Shaping a minibinder for sodium channel subunit beta-3

A histidine stands out from a largely greasy helix near the start of the target, sodium channel regulatory subunit beta-3 from Percomorphaceae. A 72-residue minibinder is modelled with both its helices against that stretch. Every structure and binding verdict here comes from computation, not experiment.

Target sequence: MVTQTRVHLHTLVFLIFVNLSQPVCVDVPSGTEAVLGKSMKLTCISCLKREEIKARTTVDWYYIPNKGEYEDFSKTHIYRFKGDAPQEPDGPYKGRLSWNGSQDLQDVSIVINNVTYNDSGVYECHVLREFDFDFFNPSVFEKKRIELKVIERGTADHFSLSYILFCQITGP

Starting binder: DLELIVIIIQMIIMTIRFLRQVYELRKQQKEQNEDASEEERRYQQEQTNREIRRRKILLILFMIIQIIIYLL

Structure prediction before any mutation:
């Protein structure tokens, strides 16, 4: 057996076992600084226990402007993800948000495109999980807050390709 | 000796990955136990230990299979 064929076999086994040991869901905090004119990921992680995998999940995102003196408690609904379909209410965010979550809906992150200074403020992700058992339908609700600040700097980020690849392979 | 180098690199990567996964599982256990009763703590510890054992067995199987392929 030629050496190249043997290396392919070792690599195939390696990839199979990477797939079998699924990554651990980790509640990672969101970045809080967005660069003007660029895209910004709002990270929201809601980890499931194994028995909760069959839940129907509804995700809602809200915007709360930093200036609250006139209407301190108003929240603006900016995004919904339900039934594997996004829904975007009319407003300044329509057309600028994209889904960046996972298929298992443990990651329910979104991306804001073409960030402006008016995007500064507080964002909340609301995750509702509804369980369909034979004789009752309980639900679990979780929310997380992200404070976002828009800056002009950020083109000087120097992520090494080696570090990014290493984290993808070795991450939980 | 390219085959051996590849195997060593793959074994190192899988070991680092396993150690990171164990660390994350233990961290999550500690965070959940801060407000938990003793019964909940025992349940969470058992679930964490079972999950670690499963991943440990997968690592051991990977090592054995790679060694067998190399020897053939």
């Amino acid at each position: 057996m030629v050496t190249q064929t043997r290396v392919h076999l070792h690599t195939l086994v390696f990839l199979i076992f990477v797939n079998l040991s699924q990554p651990v869901c980790v509640d990672v905090p969101s970045g809080t600084e967005a660069v003007l004119g660029k895209s910004m990921k709002l990270t929201c992680i809601s980890c499931l226990k194994r028995e909760e995998i069959k839940a129907r999940t509804t995700v809602d995102w809200y915007y709360i402007p930093n200036k609250g003196e006139y209407e301190d408690f108003s929240k603006t609904h900016i995004y919904r993800f339900k039934g594997d379909a996004p829904q975007e209410p009319d407003g300044p965010y329509k057309g600028r948000l994209s889904w960046n979550g996972s298929q298992d809906l443990q990651d329910v992150s979104i991306v804001i495109n073409n960030v402006t200074y008016n995007d500064s403020g507080v964002y909340e992700c609301h995750v509702l999980r509804e369980f369909d058992f034979d004789f009752f339908n309980p639900s679990v609700f979780e929310k997380k807050r992200i404070e976002l600040k828009v800056i002009e700097r950020g083109t000087a980020d120097h992520f090494s390709l080696s570090y990014i690849l290493f984290c993808q392979i070795t991450g939980p | 000796d390219l085959e051996l180098i590849v195997i060593i690199i793959q074994m190192i990567i899988m070991t680092i990955r396993f150690l990171r996964q164990v660390y994350e599982l233990r961290k999550q256990q500690k965070e959940q136990n801060e407000d938990a009763s003793e019964e909940e703590r025992r349940y969470q510890q058992e679930q964490t230990n079972r999950e670690i054992r499963r991943r440990k067995i997968l690592l051991i199987l990977f090592m054995i299979i790679q060694i067998i392929i190399y020897l053939l």

The binder's E3 and Q66 hydrogen bond to that histidine, target H10, while its F62 and I65 rest against target V13 and F17. Each step makes changes to the binder and compares the result with the parent sequence, the best design so far.

Are L2Y and E51R a help, a hindrance or neither? Neither, by prediction, so the parent stays. The tyrosine touches target V7 just as the leucine does. Binder position 51 goes from grazing target R50 to forming a salt bridge with target E51, but this attractive pairing brings no clear overall benefit.

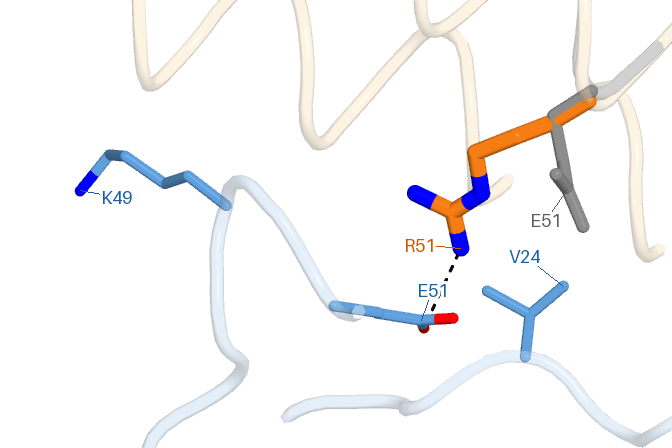
E51R with target V24, K49 and E51, the old side chain in gray, the new in orange and the target's residues in blue. Dashes in these pictures mark polar contacts in a single prediction; the text counts only contacts that most of the models share.

What do I7Q and R17L do to complex formation? It is predicted to be disfavoured, and both are dropped. Glutamine keeps the contact with target H10. The binder's R17, however, hydrogen bonds to target S21 and the backbones of V18 and S21, while leucine only brushes V18. Losing that long polar reach is the likelier cost.

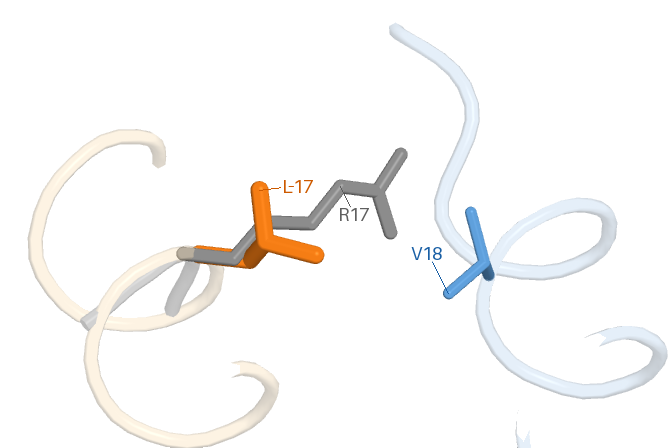
R17L with target V18.

How do Q47N and L72Q affect binding strength? Predicted strength is essentially unaffected, and the parent stands. Position 47 goes from no steady contact to skimming target K49 and R50, and position 72 hardly meets target R6 in either form.

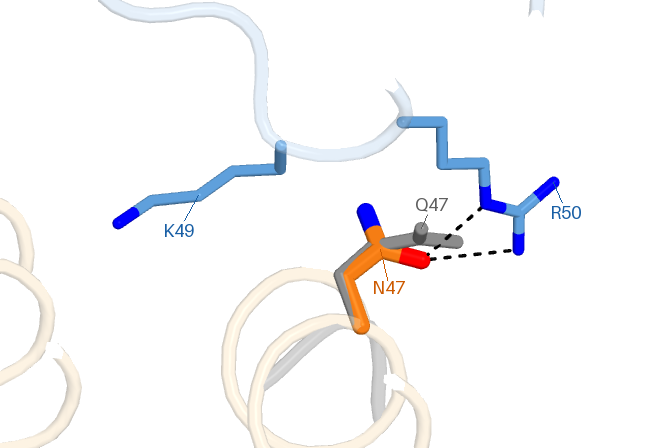
Q47N with target K49 and R50.

Is the variant with I16R, R55F and I69R a gain, a loss or neutral? A large predicted loss, and it is discarded. No reliable complex emerges, so only the old contacts can guide us. The binder's I16 has no steady partner, R55 bonds to the backbone of target Q22, and I69 lies against target L9 and H10. A charge may fit that last, partly greasy spot poorly, but any of the changes could be responsible.

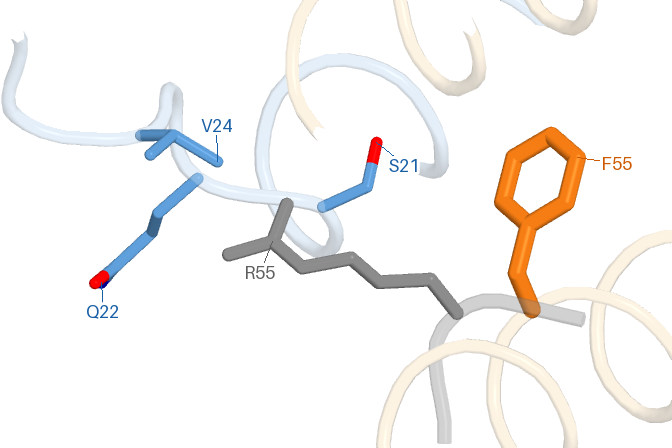
R55F laid onto the earlier pose, with target S21, Q22 and V24.

What is your verdict on Q47S, Q66H and L72Q? A predicted help, and this becomes the parent sequence. The pose shifts, and the small serine now touches target K49 and hydrogen bonds to target E51. Histidine stays against target H10 and V13, keeping a bond to H10 but losing the one to its backbone. The backbone of binder Q72 bonds to target R6. Serine's new contacts are a plausible source of the gain, though nothing isolates them.

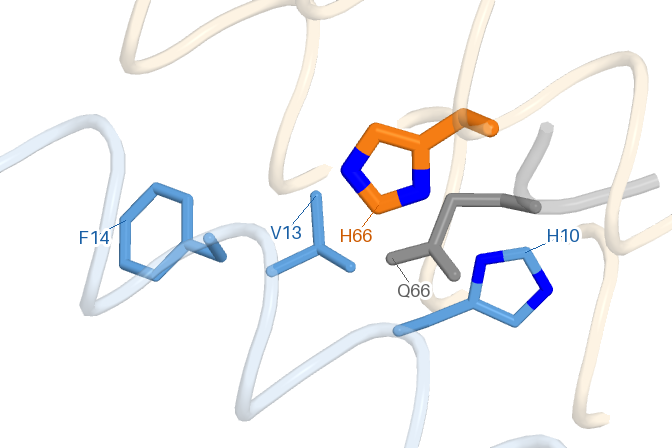
Q66H with target H10, V13 and F14.

Do Q32A, E51M and F62L favour the complex? They are predicted to disfavour it, so the parent is kept. As the pose moves, position 32 trades target V140 and E142 for K49. Methionine removes a like-charge pairing with target E51, which ought to help. Leucine at 62 keeps target V13 and F17 and adds I16 but loses F14, suggesting that the broad ring covers this patch better.

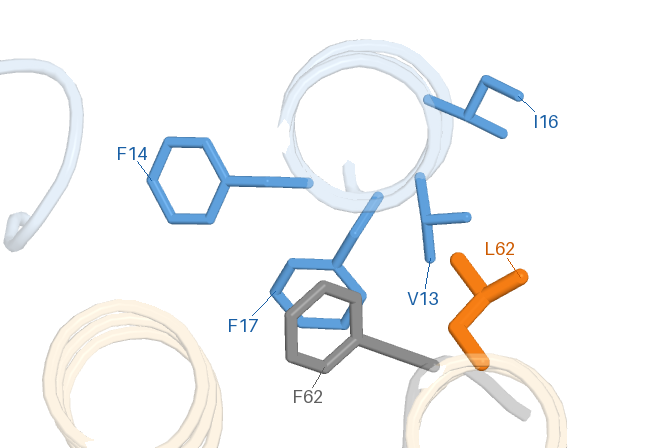
F62L with target V13, F14, I16 and F17.

What happens to binding strength with D35T and Y43L? It is predicted to decrease, and the pair is set aside. Position 35 has no steady contact before or after. The binder's Y43 bonds to target E52 and nestles among F131, F133, F136, P138 and V140, whereas leucine merely grazes target R50. Leaving this hydrophobic patch probably explains the drop.

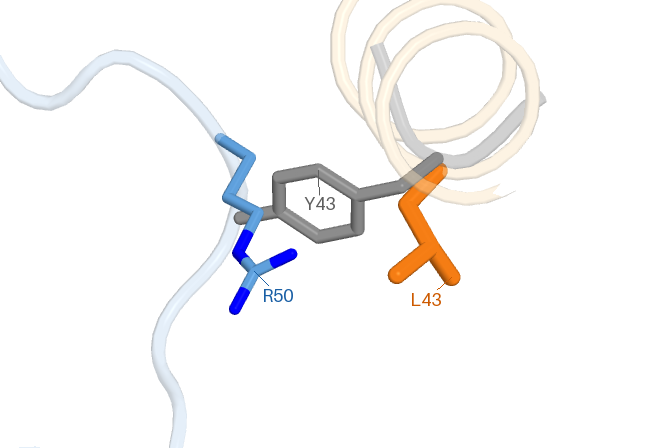
Y43L with target R50.

Would you call Q28K, D35T and Y70L a gain, a loss or neutral? A predicted loss, leaving the parent in place. In a shifted pose, position 28 swaps a bond to the backbone of target C47 for one to L48 and a salt bridge with target E51. Threonine only skims target K49. Position 70 loses its backbone bond to target R6, and binder Q10 loses its bond to target T11, so a looser hold on the helix may be the cost.

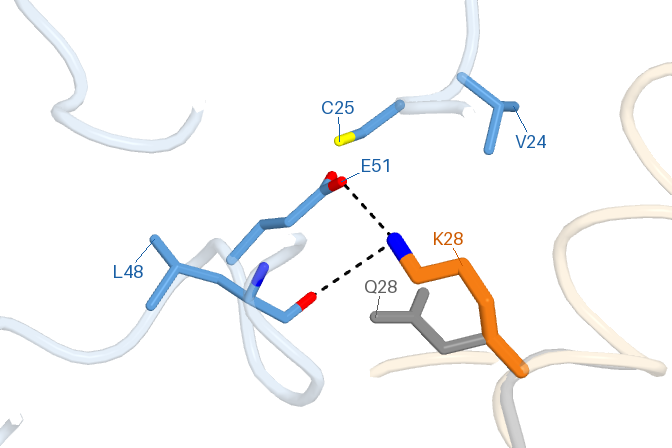
Q28K with target V24, C25, L48 and E51.

Do Q28K and R50F help or hinder? They are predicted to help, and both enter the parent sequence. The binder's R50 gives up a salt bridge with target E51, and the phenylalanine settles against target F136, P138 and V140, a natural home for an aromatic ring. The pose shifts: lysine now pairs with target E142 instead of bonding to the C47 backbone, and binder Q32 hydrogen bonds to target K143. The same lysine appears in the previous step's loss, so its surroundings seem to matter.

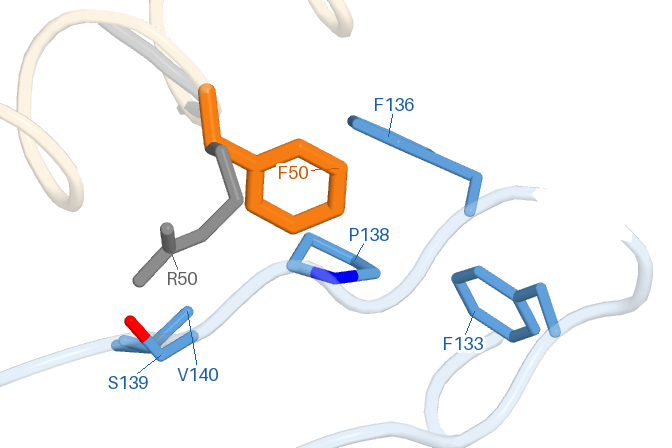
R50F with target F133, F136, P138, S139 and V140.

How does complex formation respond to L58Q and H66Q? It is predicted to be favoured, and both changes are kept. Leucine at 58 only brushes target F17, L20 and S21, while glutamine hydrogen bonds to target E51. Restoring Q66 recovers the bond to the backbone of target H10. Either amide could contribute, and the return to glutamine casts doubt on histidine's part in the earlier gain.

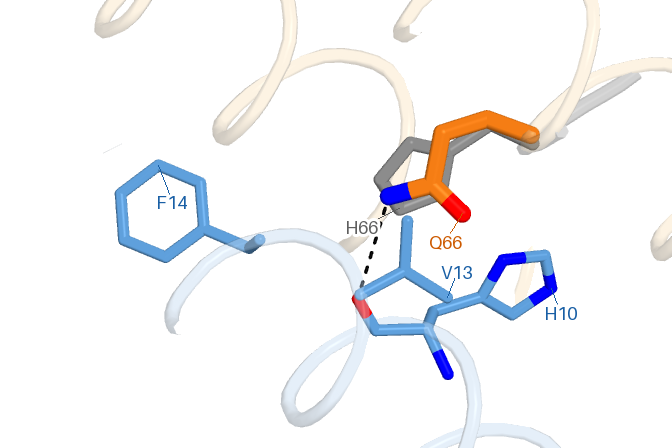
H66Q with target H10, V13 and F14.

What is the impact of K28R and R55Q on binding strength? Predicted strength falls sharply, and neither is kept. Arginine preserves the charge at 28, yet the salt bridge with target E142 disappears. Glutamine at 55 loses the bridge to target E51 and only skims S21, Q22 and P23. The pose moves and binder Q32 lets go of target K143, suggesting that one or both bridges help position the binder.

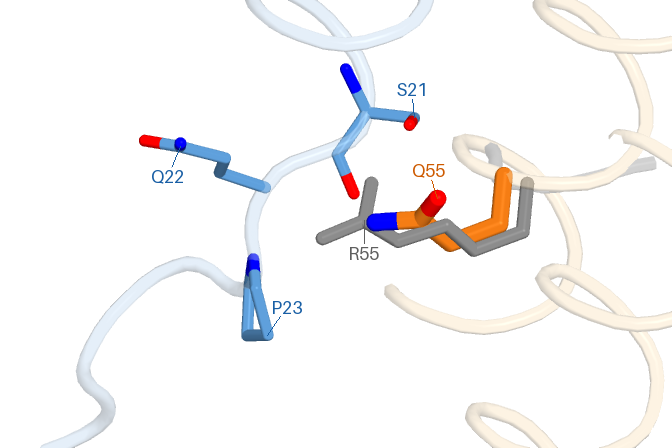
R55Q with target S21, Q22 and P23.

Gain, loss or neutral for D35T, S37D and Y43L? A predicted gain, giving a new parent sequence. The binder's D35 pairs with target R145 but sits near the like-charged target D72. Threonine removes that repulsion and hydrogen bonds to target K143 and R145, with its backbone bonding to K75 and K143. Position 37 goes from no steady contact to grazing target F73.

Why might D35T and Y43L fare differently now? By this step the binder's Y43 has left its old patch for target L128 and F141, and leucine can keep the F141 contact. Position 35 also has partners within reach. The altered pose is a likely explanation, although S37D may contribute.

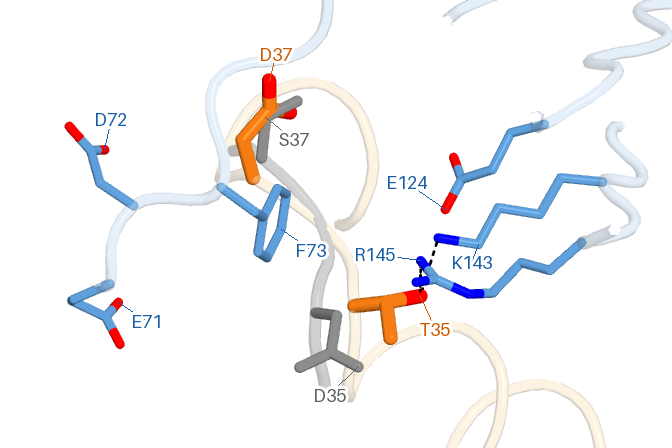
D35T and S37D with target E71, D72, F73, E124, K143 and R145.

Are R55I and F62M a help or a hindrance? A large predicted hindrance, so the parent remains. Isoleucine loses both the contact with target S21 and the salt bridge to target E51. Methionine still meets target F14 and F17 but misses V13. Like leucine before it, it seems to cover only part of the surface that phenylalanine spans.

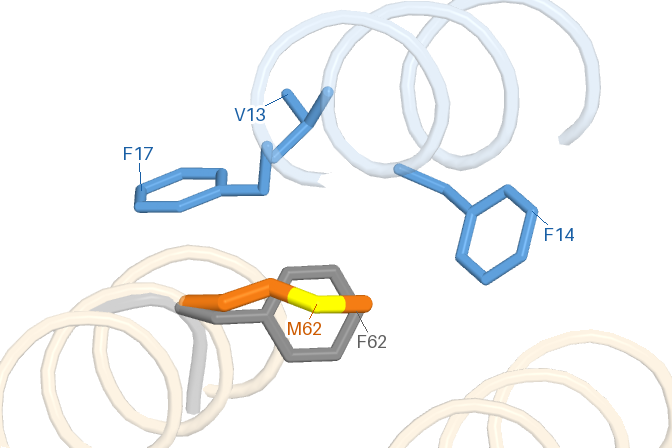
F62M with target V13, F14 and F17.

What would S47N and F50R mean for the complex? It is predicted to be strongly disfavoured, and both are rejected. The binder's S47 sits against target V140 and F141 and bonds to the F141 backbone, while asparagine only brushes target R50 and E52. Position 50 abandons target F133, F136, P138 and V140 for a salt bridge with E52. The pose shifts, and the new charge pair apparently cannot replace the lost hold on the strand and hydrophobic patch.

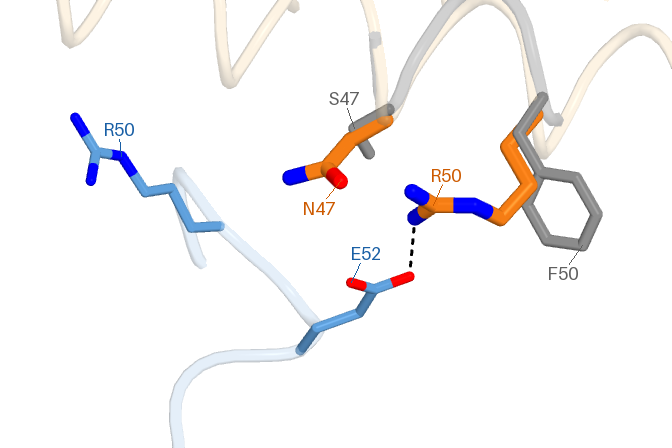
F50R and S47N with target R50 and E52.

Does binding strength rise or fall with R17L, T35D and Q72L? It is predicted to fall, and the parent is unchanged. Leucine at 17 again forfeits the hydrogen bonds to target V18 and S21. Aspartate at 35 forms a salt bridge with target R145 but loses the bonds to K75 and K143. Position 72 hardly touches target R6 either way, so the other changes are likelier causes.

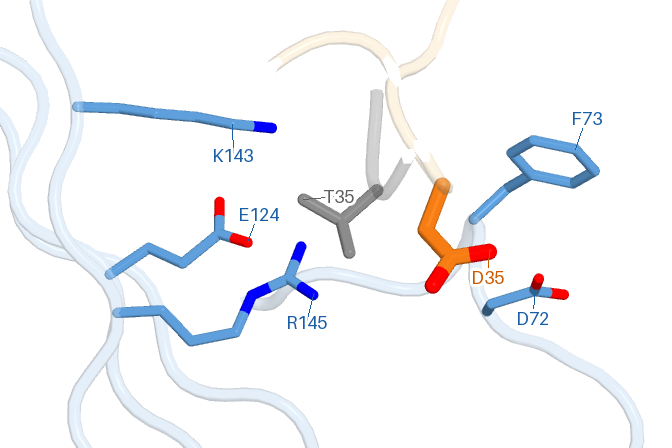
T35D with target D72, F73, E124, K143 and R145.

How would you label E51L with Y70R: gain, loss or neutral? A large predicted loss, and neither is carried forward. Leucine keeps the contact with target V140 but cannot form the salt bridge with K49. Arginine at 70 keeps the backbone bond to target R6, though it adds positive charge near that arginine. Binder T35 also loses its bond to target R145. Charge may matter at either changed position, but the contacts do not settle which.

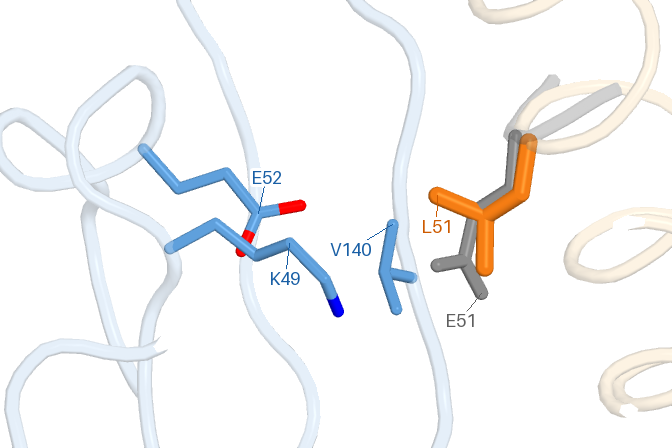
E51L with target K49, E52 and V140.

The best design overall comes from the step combining D35T, S37D and Y43L. It also carries Q28K, Q47S, R50F, L58Q and L72Q, and is predicted to bind far better than the start, with a confidently modelled interface.

Final binder: DLELIVIIIQMIIMTIRFLRQVYELRKKQKEQNETADEEERRLQQESTNFEIRRRKIQLILFMIIQIIIYLQ

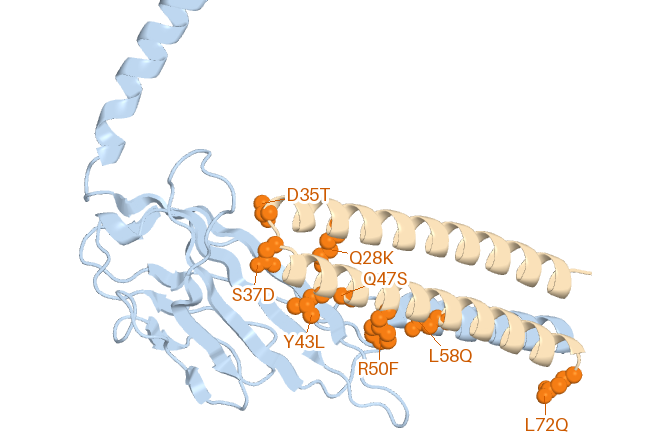
The final complex, target in pale blue and binder in pale orange, with side chains that differ from the start as orange spheres.

What does this target want from a binder? Since changes always come in groups, each preference is an inference. Along the target helix, the predictions favour hydrophobic cover for V13, F14 and F17, with phenylalanine at binder 62 supported by L61 and I65. They favour hydrogen bonds around that cover, from binder E3 and Q66 to target H10 and from binder R17 to target V18 and S21.

Across the target's strands and loops, they favour an aromatic ring at binder 50 against target F133, F136, P138 and V140, a small serine at 47 beside target F141, and threonine at 35 near target K143 and R145. They also favour matched charges: binder K28 with target E142, binder E51 with target K49, and binder R55, joined by the neutral Q58, with target E51.

The predictions argue against greasy replacements for binder R17, E51 or R55, against giving up the ring at 50 or 62, and against adding arginine at 69 or 70. Above all, they favour judging a change in its current pose, since the same side chain can meet quite different partners once the binder moves.